# Design review: a nanobody against a SAM-dependent DNA methyltransferase

The starting design was a nanobody (VHH) that lay against strands and neighbouring loops of a SAM-dependent DNA methyltransferase, mainly through CDR2.

Target sequence, possibly a single domain: MVDYGTVRSTVEPEAKIVDELSVWVNTDIAPIQEGEGDETFTGFEFHQVQYSKDEYIKMIDEKNASLETQATDIQLALCDVYELIGG

Starting design: QVQLVESGGGMVQPGGSLRLSCAASGFTISDYNMSWVRRAPGKGPEWVSTIKSKHYFLYYADSVKGRFTISRDNAKNTLYLQMNSLKPEDTALYYCARDEYYYHPPGEYDHWGQGTQVTVSS

Folding the sequences together gives this model.
Amino acid sequence: MVDYGTVRSTVEPEAKIVDELSVWVNTDIAPIQEGEGDETFTGFEFHQVQYSKDEYIKMIDEKNASLETQATDIQLALCDVYELIGG
Amino acid sequence: QVQLVESGGGMVQPGGSLRLSCAASGFTISDYNMSWVRRAPGKGPEWVSTIKSKHYFLYYADSVKGRFTISRDNAKNTLYLQMNSLKPEDTALYYCARDEYYYHPPGEYDHWGQGTQVTVSS
């Protein structure tokens, strides 16, 4: 995993780019315009992290497991609320 | 024959601006990641900025963010560095460098120019 910090582009980047070796994740994408006249930069600024494909798969697997736990917890809480109000 | 020729350096007061050029021959500049690297007197090379061949991503060292802008002109096969709000610590010999690998750590370049001197002083 490589965290590039703040990165710029003249074209709006996609939030996720998959190439042959890596998954590139771009966050906090915002338009910027700096300078005046012929020295003006117009484009986008964002935070970029580069993952190997194995790193990205592991991260997604861990996130999916966490989301499944959250969904179960919400379902159990809704059952408790339903029983409390009339059930 | 791969060649990189830097130009546009000079002497400028603090707060001034310069635009560096790097004319490339023997290869197509848009096929490679291209970098600017500088060497201050008595110091080793310091990475300044990189433009990736794909996706037009632009990377800057923290010391130059917001002041320097890297660009290229594919029709002229030329890399540029616009340097604004120059400081005395920006005084260095500036090199254009070619990097084939996007996983490649900074400082491992296969070709360099001869450099162009930038001097920022009162």

Residues are numbered sequentially along each chain, without an antibody scheme. In CDR2, His55 rested on target Ile17, and Phe57 on target Ile17, Phe46 and Gln48. Binder Leu58 shared a backbone hydrogen bond with target Arg8, while binder Tyr59 hydrogen-bonded to target Gln48. From CDR3, Tyr102 leaned on target Leu21 and Trp24. All structures and binding effects here were computed, not measured.

## Step 1: p.Tyr56Phe, p.Tyr59Phe, p.Tyr103Gln

These swaps were predicted to impair binding severely, and the nanobody could no longer be placed reliably. Of the three tyrosines, only Tyr59 had been firmly engaged, against target Tyr4, Val7 and Gln48. Phenylalanine lacks its hydroxyl, so losing the hydrogen bond to Gln48 was a plausible cause.

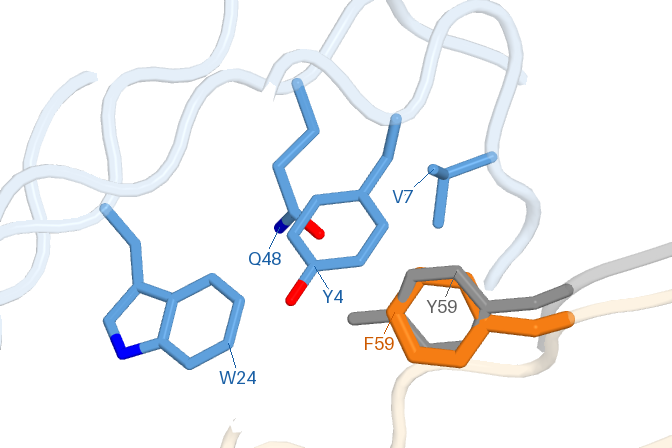
The swap p.Tyr59Phe beside target Tyr4, Val7 and Gln48, with the old side chain gray, the new one orange and target residues blue. Each close-up shows one of several predicted models, with close polar atoms joined by dashes; some don't hold up in repeat predictions, and the text doesn't count them.

## Step 2: p.Tyr56His, p.Phe57Tyr, p.Tyr102Glu

Predicted binding was weaker with this trio, and the pose was uncertain. Position 57 gained a hydroxyl near target Ile17 and Phe46, while position 102 gained a charge near target Leu21 and Trp24. Either may have suited its nonpolar neighbours poorly.

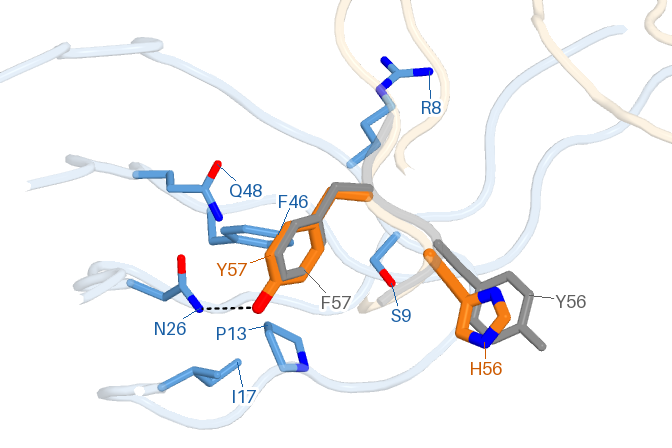
The swaps p.Phe57Tyr and p.Tyr56His near target Ser9, Ile17 and Phe46.

## Step 3: p.Phe57Ser, p.Tyr103Phe

This pair brought a large predicted loss and no dependable placement. Binder Tyr103 had only grazed target Ser22 and Gln50, so suspicion fell on Ser57, probably too small and polar to cover target Ile17 and Phe46.

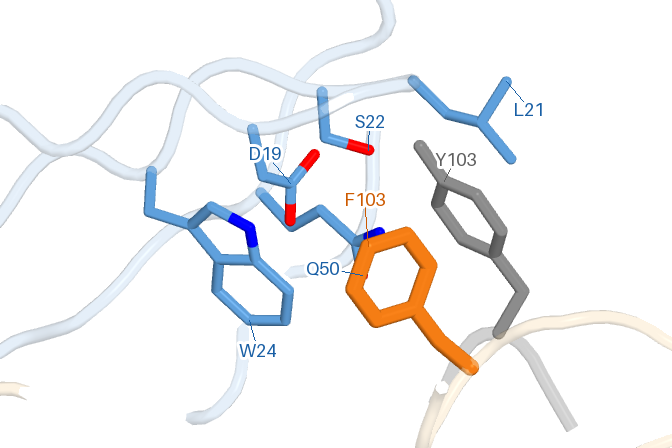
The swap p.Tyr103Phe near target Leu21, Ser22 and Gln50.

## Step 4: p.Tyr56Leu, p.Tyr102Asn, p.Tyr103Leu

Predicted binding was essentially unchanged, and these swaps were not kept. Leu56 made a backbone hydrogen bond to target Ser9, while neither new CDR3 residue held a lasting contact. The Tyr102 ring therefore seemed dispensable, at least in this combination.

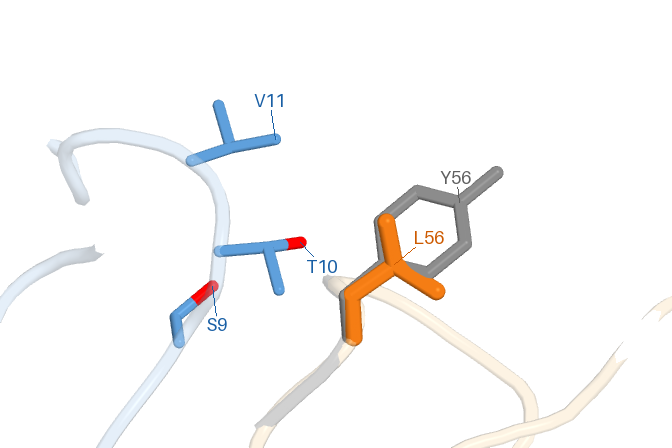
The swap p.Tyr56Leu alongside target Ser9, Thr10 and Val11.

## Step 5: p.Leu58Glu, p.Tyr102Phe, p.Tyr103Ser

The modelled interaction got weaker with these swaps, leaving the geometry unresolved. Leu58 had nestled against target Arg8, Ser9 and Phe41. Glutamate could in principle keep the backbone hydrogen bond, but its charge was probably a poor match for the target's phenyl ring.

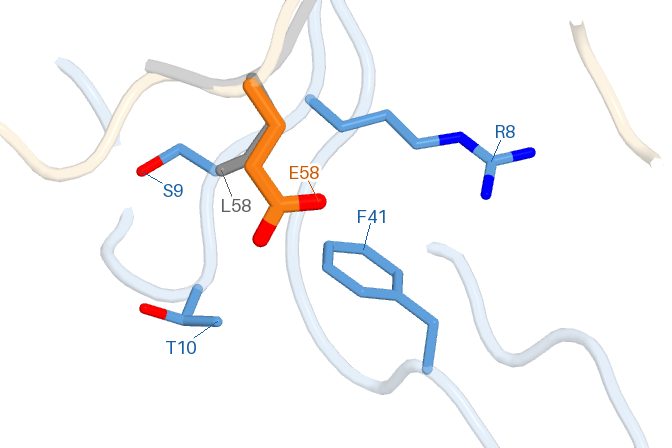
The swap p.Leu58Glu near target Arg8, Ser9 and Phe41.

## Step 6: p.Phe57Pro, p.Tyr102Glu, p.Tyr103Gly

With these three aromatic residues replaced, the modelled interface deteriorated sharply and no trustworthy pose remained. Proline removed the phenyl group that had covered target Ile17 and Phe46, and may also have distorted the backbone where binder Leu58 paired with target Arg8.

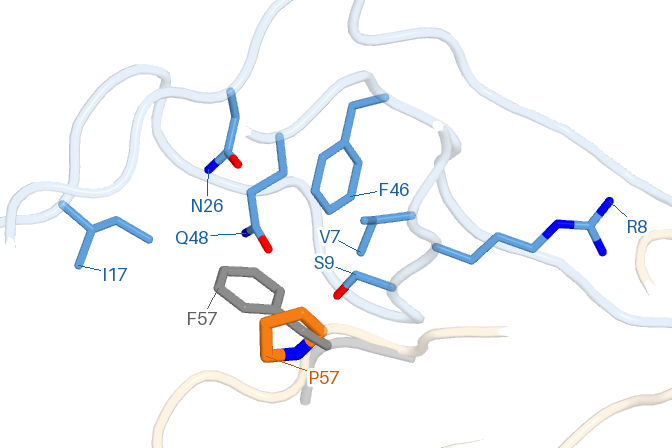
The swap p.Phe57Pro, overlaid on the earlier pose, with target Arg8, Ile17 and Phe46.

## Step 7: p.Tyr59Arg, p.Tyr102Trp, p.Tyr103Trp

An arginine and two tryptophans made predicted binding far weaker, with no clear placement. A flexible cation replaced the ring that had lain on target Tyr4 and Val7. The bulkier CDR3 may also have crowded the area around target Leu21.

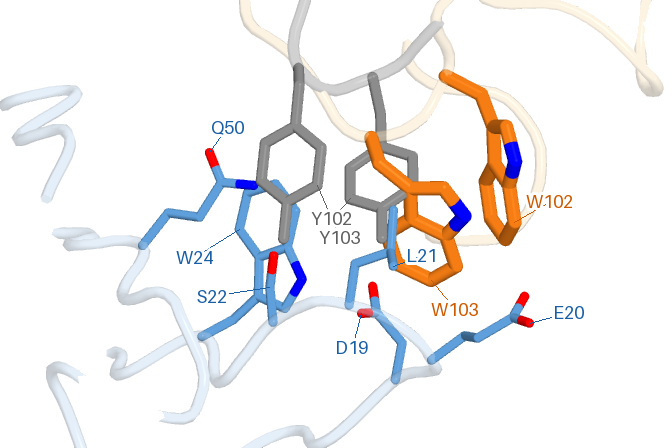
The swaps p.Tyr103Trp and p.Tyr102Trp, overlaid on the earlier pose, with target Leu21, Trp24 and Gln50.

## Step 8: p.Leu58Ile, p.Tyr59Ala, p.Tyr103Lys

A heavy predicted loss followed these swaps, and the new contacts could not be assigned. Alanine offered neither Tyr59's broad surface nor its hydroxyl for target Gln48. Isoleucine, which branches near the backbone, may also have fitted target Phe41 less well.

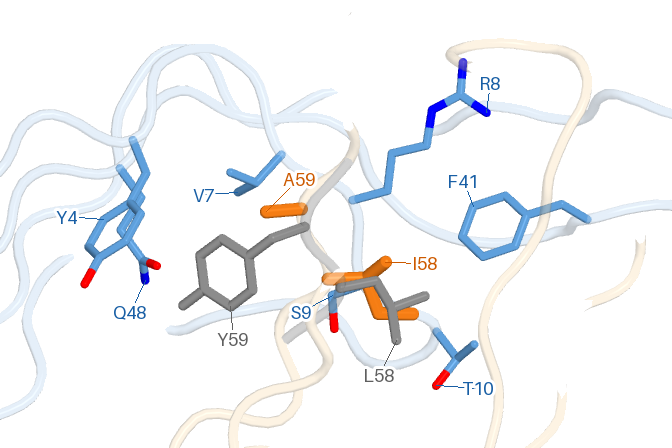
The swaps p.Leu58Ile and p.Tyr59Ala with target Tyr4, Arg8, Phe41 and Gln48.

## Step 9: p.Tyr56Lys, p.Leu58Ile, p.Tyr102Phe

This combination was predicted to impair binding, and its pose was doubtful. Tyr56 had brushed target Arg8, so lysine there may have met charge repulsion. Altered branching at binder position 58 was another candidate, although neither was tested alone.

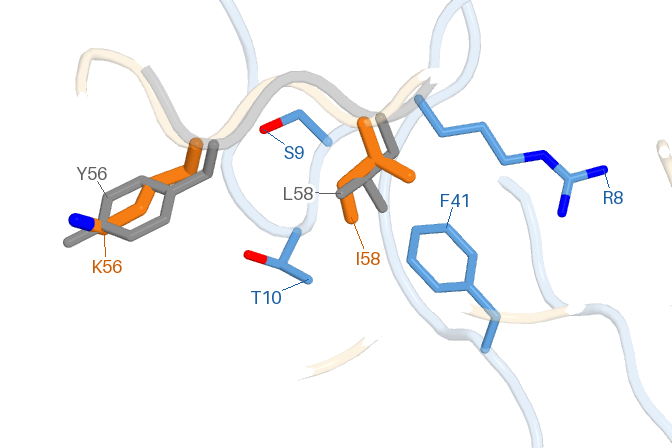
The swaps p.Leu58Ile and p.Tyr56Lys beside target Arg8, Ser9 and Phe41.

## Step 10: p.Phe57Asn, p.Tyr59Met, p.Tyr103His

These swaps left the modelled interaction much weaker and the nanobody without a settled position. Both CDR2 rings that had met target Gln48 were gone, and a small amide and a flexible thioether probably could not replace their flat surfaces.

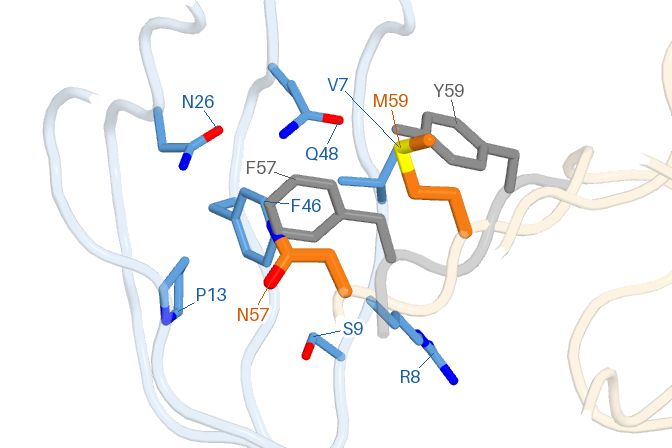
The swaps p.Phe57Asn and p.Tyr59Met near target Val7, Phe46 and Gln48.

## Step 11: p.Tyr59Ser, p.Tyr102Gln

Predicted binding fell steeply with this pair, and no reliable arrangement emerged. Ser59 retained a hydroxyl, but presumably on too short a side chain to reach target Gln48 or cover target Tyr4 and Val7.

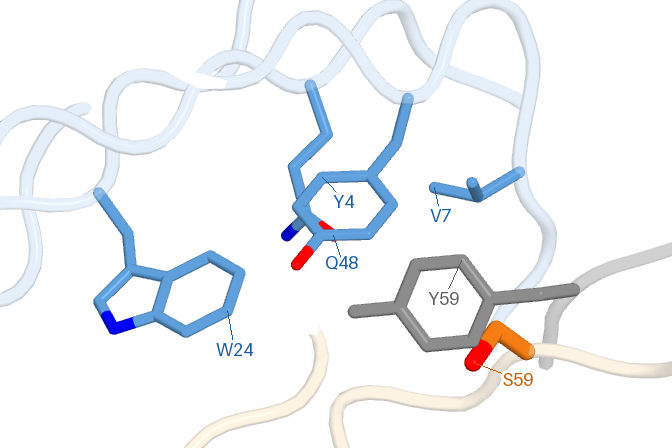
The swap p.Tyr59Ser with target Tyr4, Val7 and Gln48.

## Step 12: p.Phe57Leu, p.Tyr102Thr

The modelled interface deteriorated badly under these swaps, and its geometry became uncertain. Leucine kept position 57 hydrophobic, suggesting that target Ile17 and Phe46 called for aromatic size or shape as well. Thr102 may have contributed to the loss.

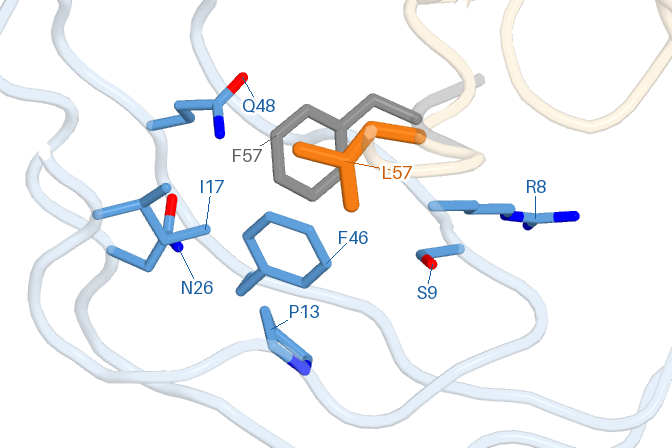
The swap p.Phe57Leu among target Ile17, Phe46 and Gln48.

## Step 13: p.Tyr102Glu, p.Tyr103Gly

Changing only these CDR3 residues gave a predicted loss and an ill-defined pose. Glutamate may have been repelled by nearby target Asp19, or glycine may have loosened the loop. The loss was smaller than in step 6, implicating that step's Pro57 in the extra damage.

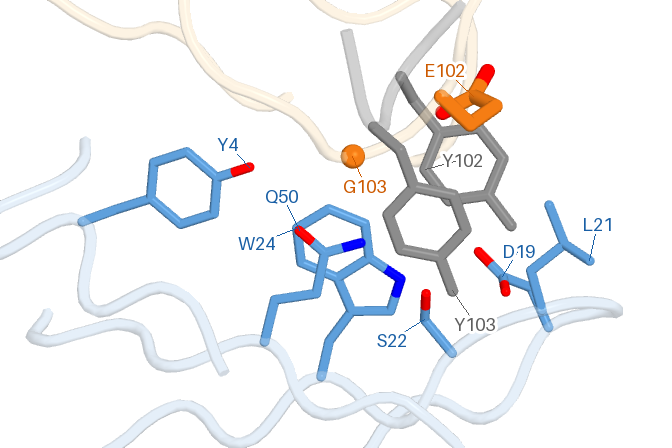
The swaps p.Tyr103Gly and p.Tyr102Glu near target Asp19, Leu21 and Trp24.

## Step 14: p.Lys52Met, p.His55Tyr

This pair was predicted to improve binding greatly, and it replaced the starting design as the current lead. Lys52 had only skimmed target Trp24, whereas the uncharged methionine settled against its ring. Tyr55 kept histidine's contact with target Ile17, reached target Trp24 and Asp19, and hydrogen-bonded to the latter. Binder Phe57 meanwhile traded target Ile17 for Trp24.

Fuller cover of a hydrophobic patch, with a hydroxyl for the acid at its edge, likely explained the gain, although the two swaps could not be credited separately.

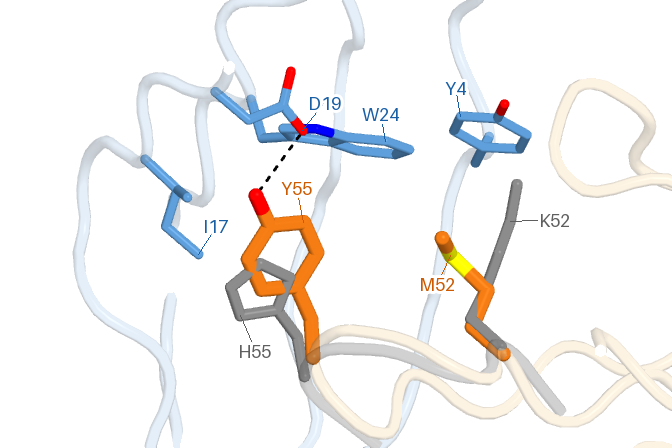
The swaps p.His55Tyr and p.Lys52Met with target Ile17, Asp19 and Trp24.

## Step 15: p.Tyr56Gly, p.Tyr103Asp, p.Pro106Ile

The modelled interaction got stronger, and all three swaps joined the current lead. Their own contacts did not explain why. Gly56 lost the backbone hydrogen bond that Tyr56 had by then formed with target Ser9, Asp103 only brushed target Leu21, Trp24 and Gln50, and Ile106 had no persistent partner.

Elsewhere, binder Lys54 gained a salt bridge to target Asp19, and binder Phe57 returned from target Trp24 to Ile17. Adding a glycine and removing a proline may have let the loops resettle.

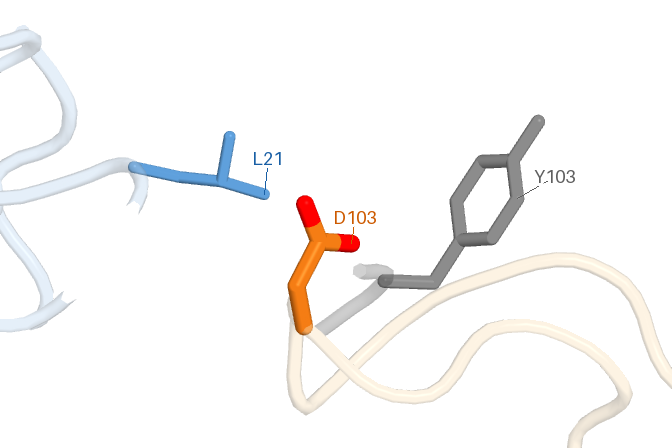
The swap p.Tyr103Asp beside target Leu21, with the old binder overlaid on the new pose.

## Step 16: p.Tyr55Phe, p.Tyr59Val, p.Asp103Ser

Against the current lead, these swaps produced a large predicted loss and no credible pose. They removed the hydroxyls of both tyrosines that had hydrogen-bonded to target Asp19 and Gln48. Valine probably also left target Tyr4 less covered.

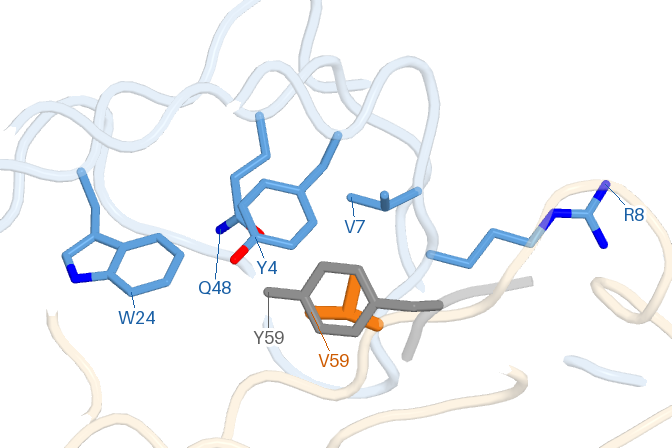
The swap p.Tyr59Val near target Tyr4, Val7 and Gln48.

## Step 17: p.Lys54Pro, p.Tyr55Gln, p.Tyr59Arg

Predicted binding was far weaker with this set, and placement was unreliable. Proline removed the charge behind Lys54's salt bridges to target Asp19 and Glu20, and glutamine removed the ring on target Ile17 and Trp24. As in step 7, Arg59 probably replaced tyrosine poorly.

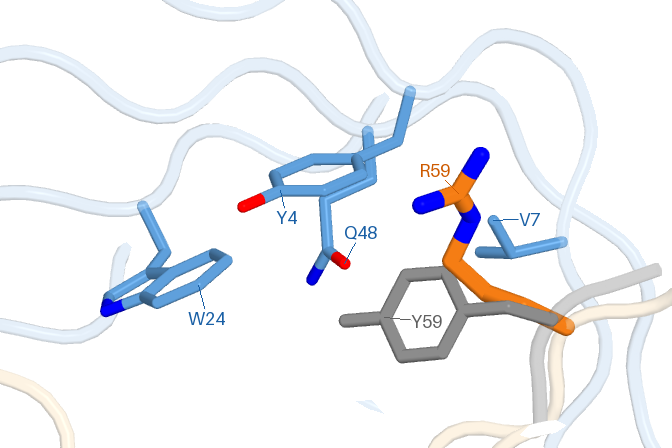
The swap p.Tyr59Arg with target Tyr4, Val7, Trp24 and Gln48.

## Step 18: p.Gly56Gln, p.Leu58His, p.Tyr59Thr

These CDR2 swaps were predicted to impair binding heavily, leaving no clear binding mode. Histidine put a polar ring where leucine had met target Phe41, and threonine likely lacked the reach to span target Tyr4, Val7 and Gln48.

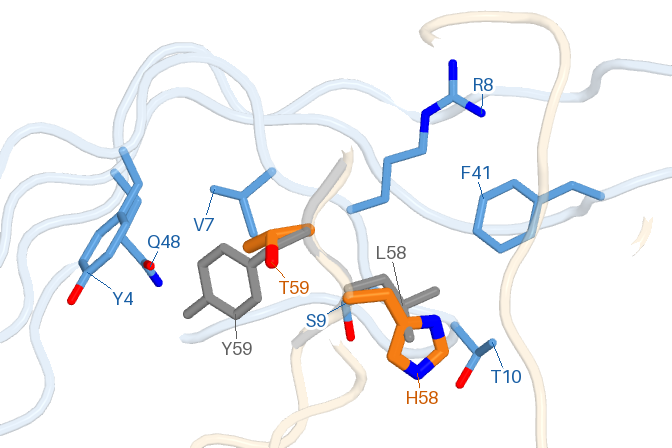
The swaps p.Tyr59Thr and p.Leu58His beside target Val7, Arg8, Phe41 and Gln48.

## Step 19: p.Phe57Trp, p.Asp99Gly, p.Glu100Lys

This trio yielded a predicted gain and became the current lead. Trp57 kept phenylalanine's contacts with target Val7, Ile17, Phe46 and Gln48 and added target Trp24. Its larger ring thus touched Ile17 and Trp24 together, where phenylalanine had alternated between them.

Binder positions 99 and 100 made no lasting contact before or after, but removing two acids may have eased CDR3's approach to an acidic target loop. Binder Tyr102 now lay against target Asp19 and hydrogen-bonded to it and to the backbone of target Leu21, while binder Lys54 lost its salt bridge to Asp19. No swap's share was isolated.

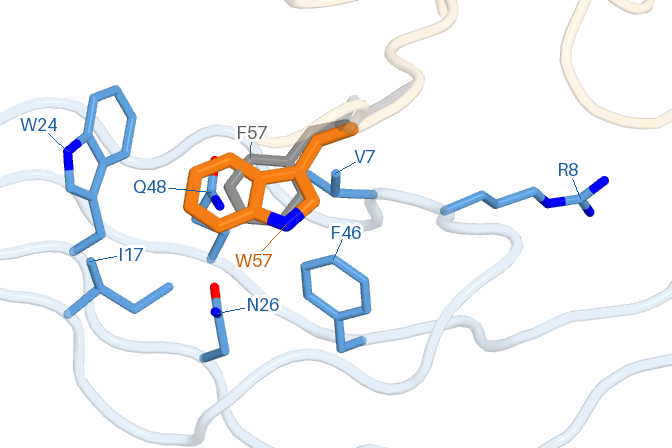
The swap p.Phe57Trp among target Val7, Ile17, Trp24, Phe46 and Gln48.

## The resulting design

The best design combined the swaps of steps 14, 15 and 19, and its predicted binding was far stronger than the starting design's.

Final sequence: QVQLVESGGGMVQPGGSLRLSCAASGFTISDYNMSWVRRAPGKGPEWVSTIMSKYGWLYYADSVKGRFTISRDNAKNTLYLQMNSLKPEDTALYYCARGKYYDHPIGEYDHWGQGTQVTVSS

In its confidently modelled interface, CDR3 Asp103 touched target Leu21 and made a backbone hydrogen bond to target Gln50. Binder Pro105 and Ile106 met target Tyr4, with Pro105 also on target Trp24. From the framework, Lys65 hydrogen-bonded to the backbone of target Thr6, and Gln82 rested on target Glu39.

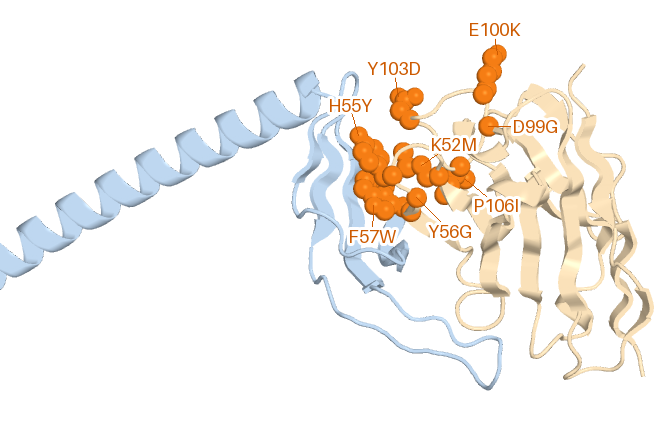
The whole final complex, with the target pale blue, the binder pale orange and side chains that differ from the start as orange spheres.

## What this target wants from a binder

The predictions favored an aromatic CDR2 across the target's strands. Binder position 57 suited a large ring, with tryptophan spanning target Ile17, Trp24 and Phe46. Position 58 suited leucine, backbone-paired with target Arg8, and position 59 suited tyrosine, hydrogen-bonded to target Gln48. Nonpolar Met52 and aromatic Tyr55 covered target Trp24, while binder Tyr55 and Tyr102 supplied hydrogen bonds to target Asp19. Binder positions 56 and 103 appeared more permissive.

The predictions disfavored replacing binder Tyr59 or putting a nonaromatic residue at 57, both of which always accompanied large losses. Replacing binder Leu58 or placing glutamate at 102 also consistently accompanied weaker predicted binding. Because the swaps came in groups, these preferences remained inferences from recurring patterns.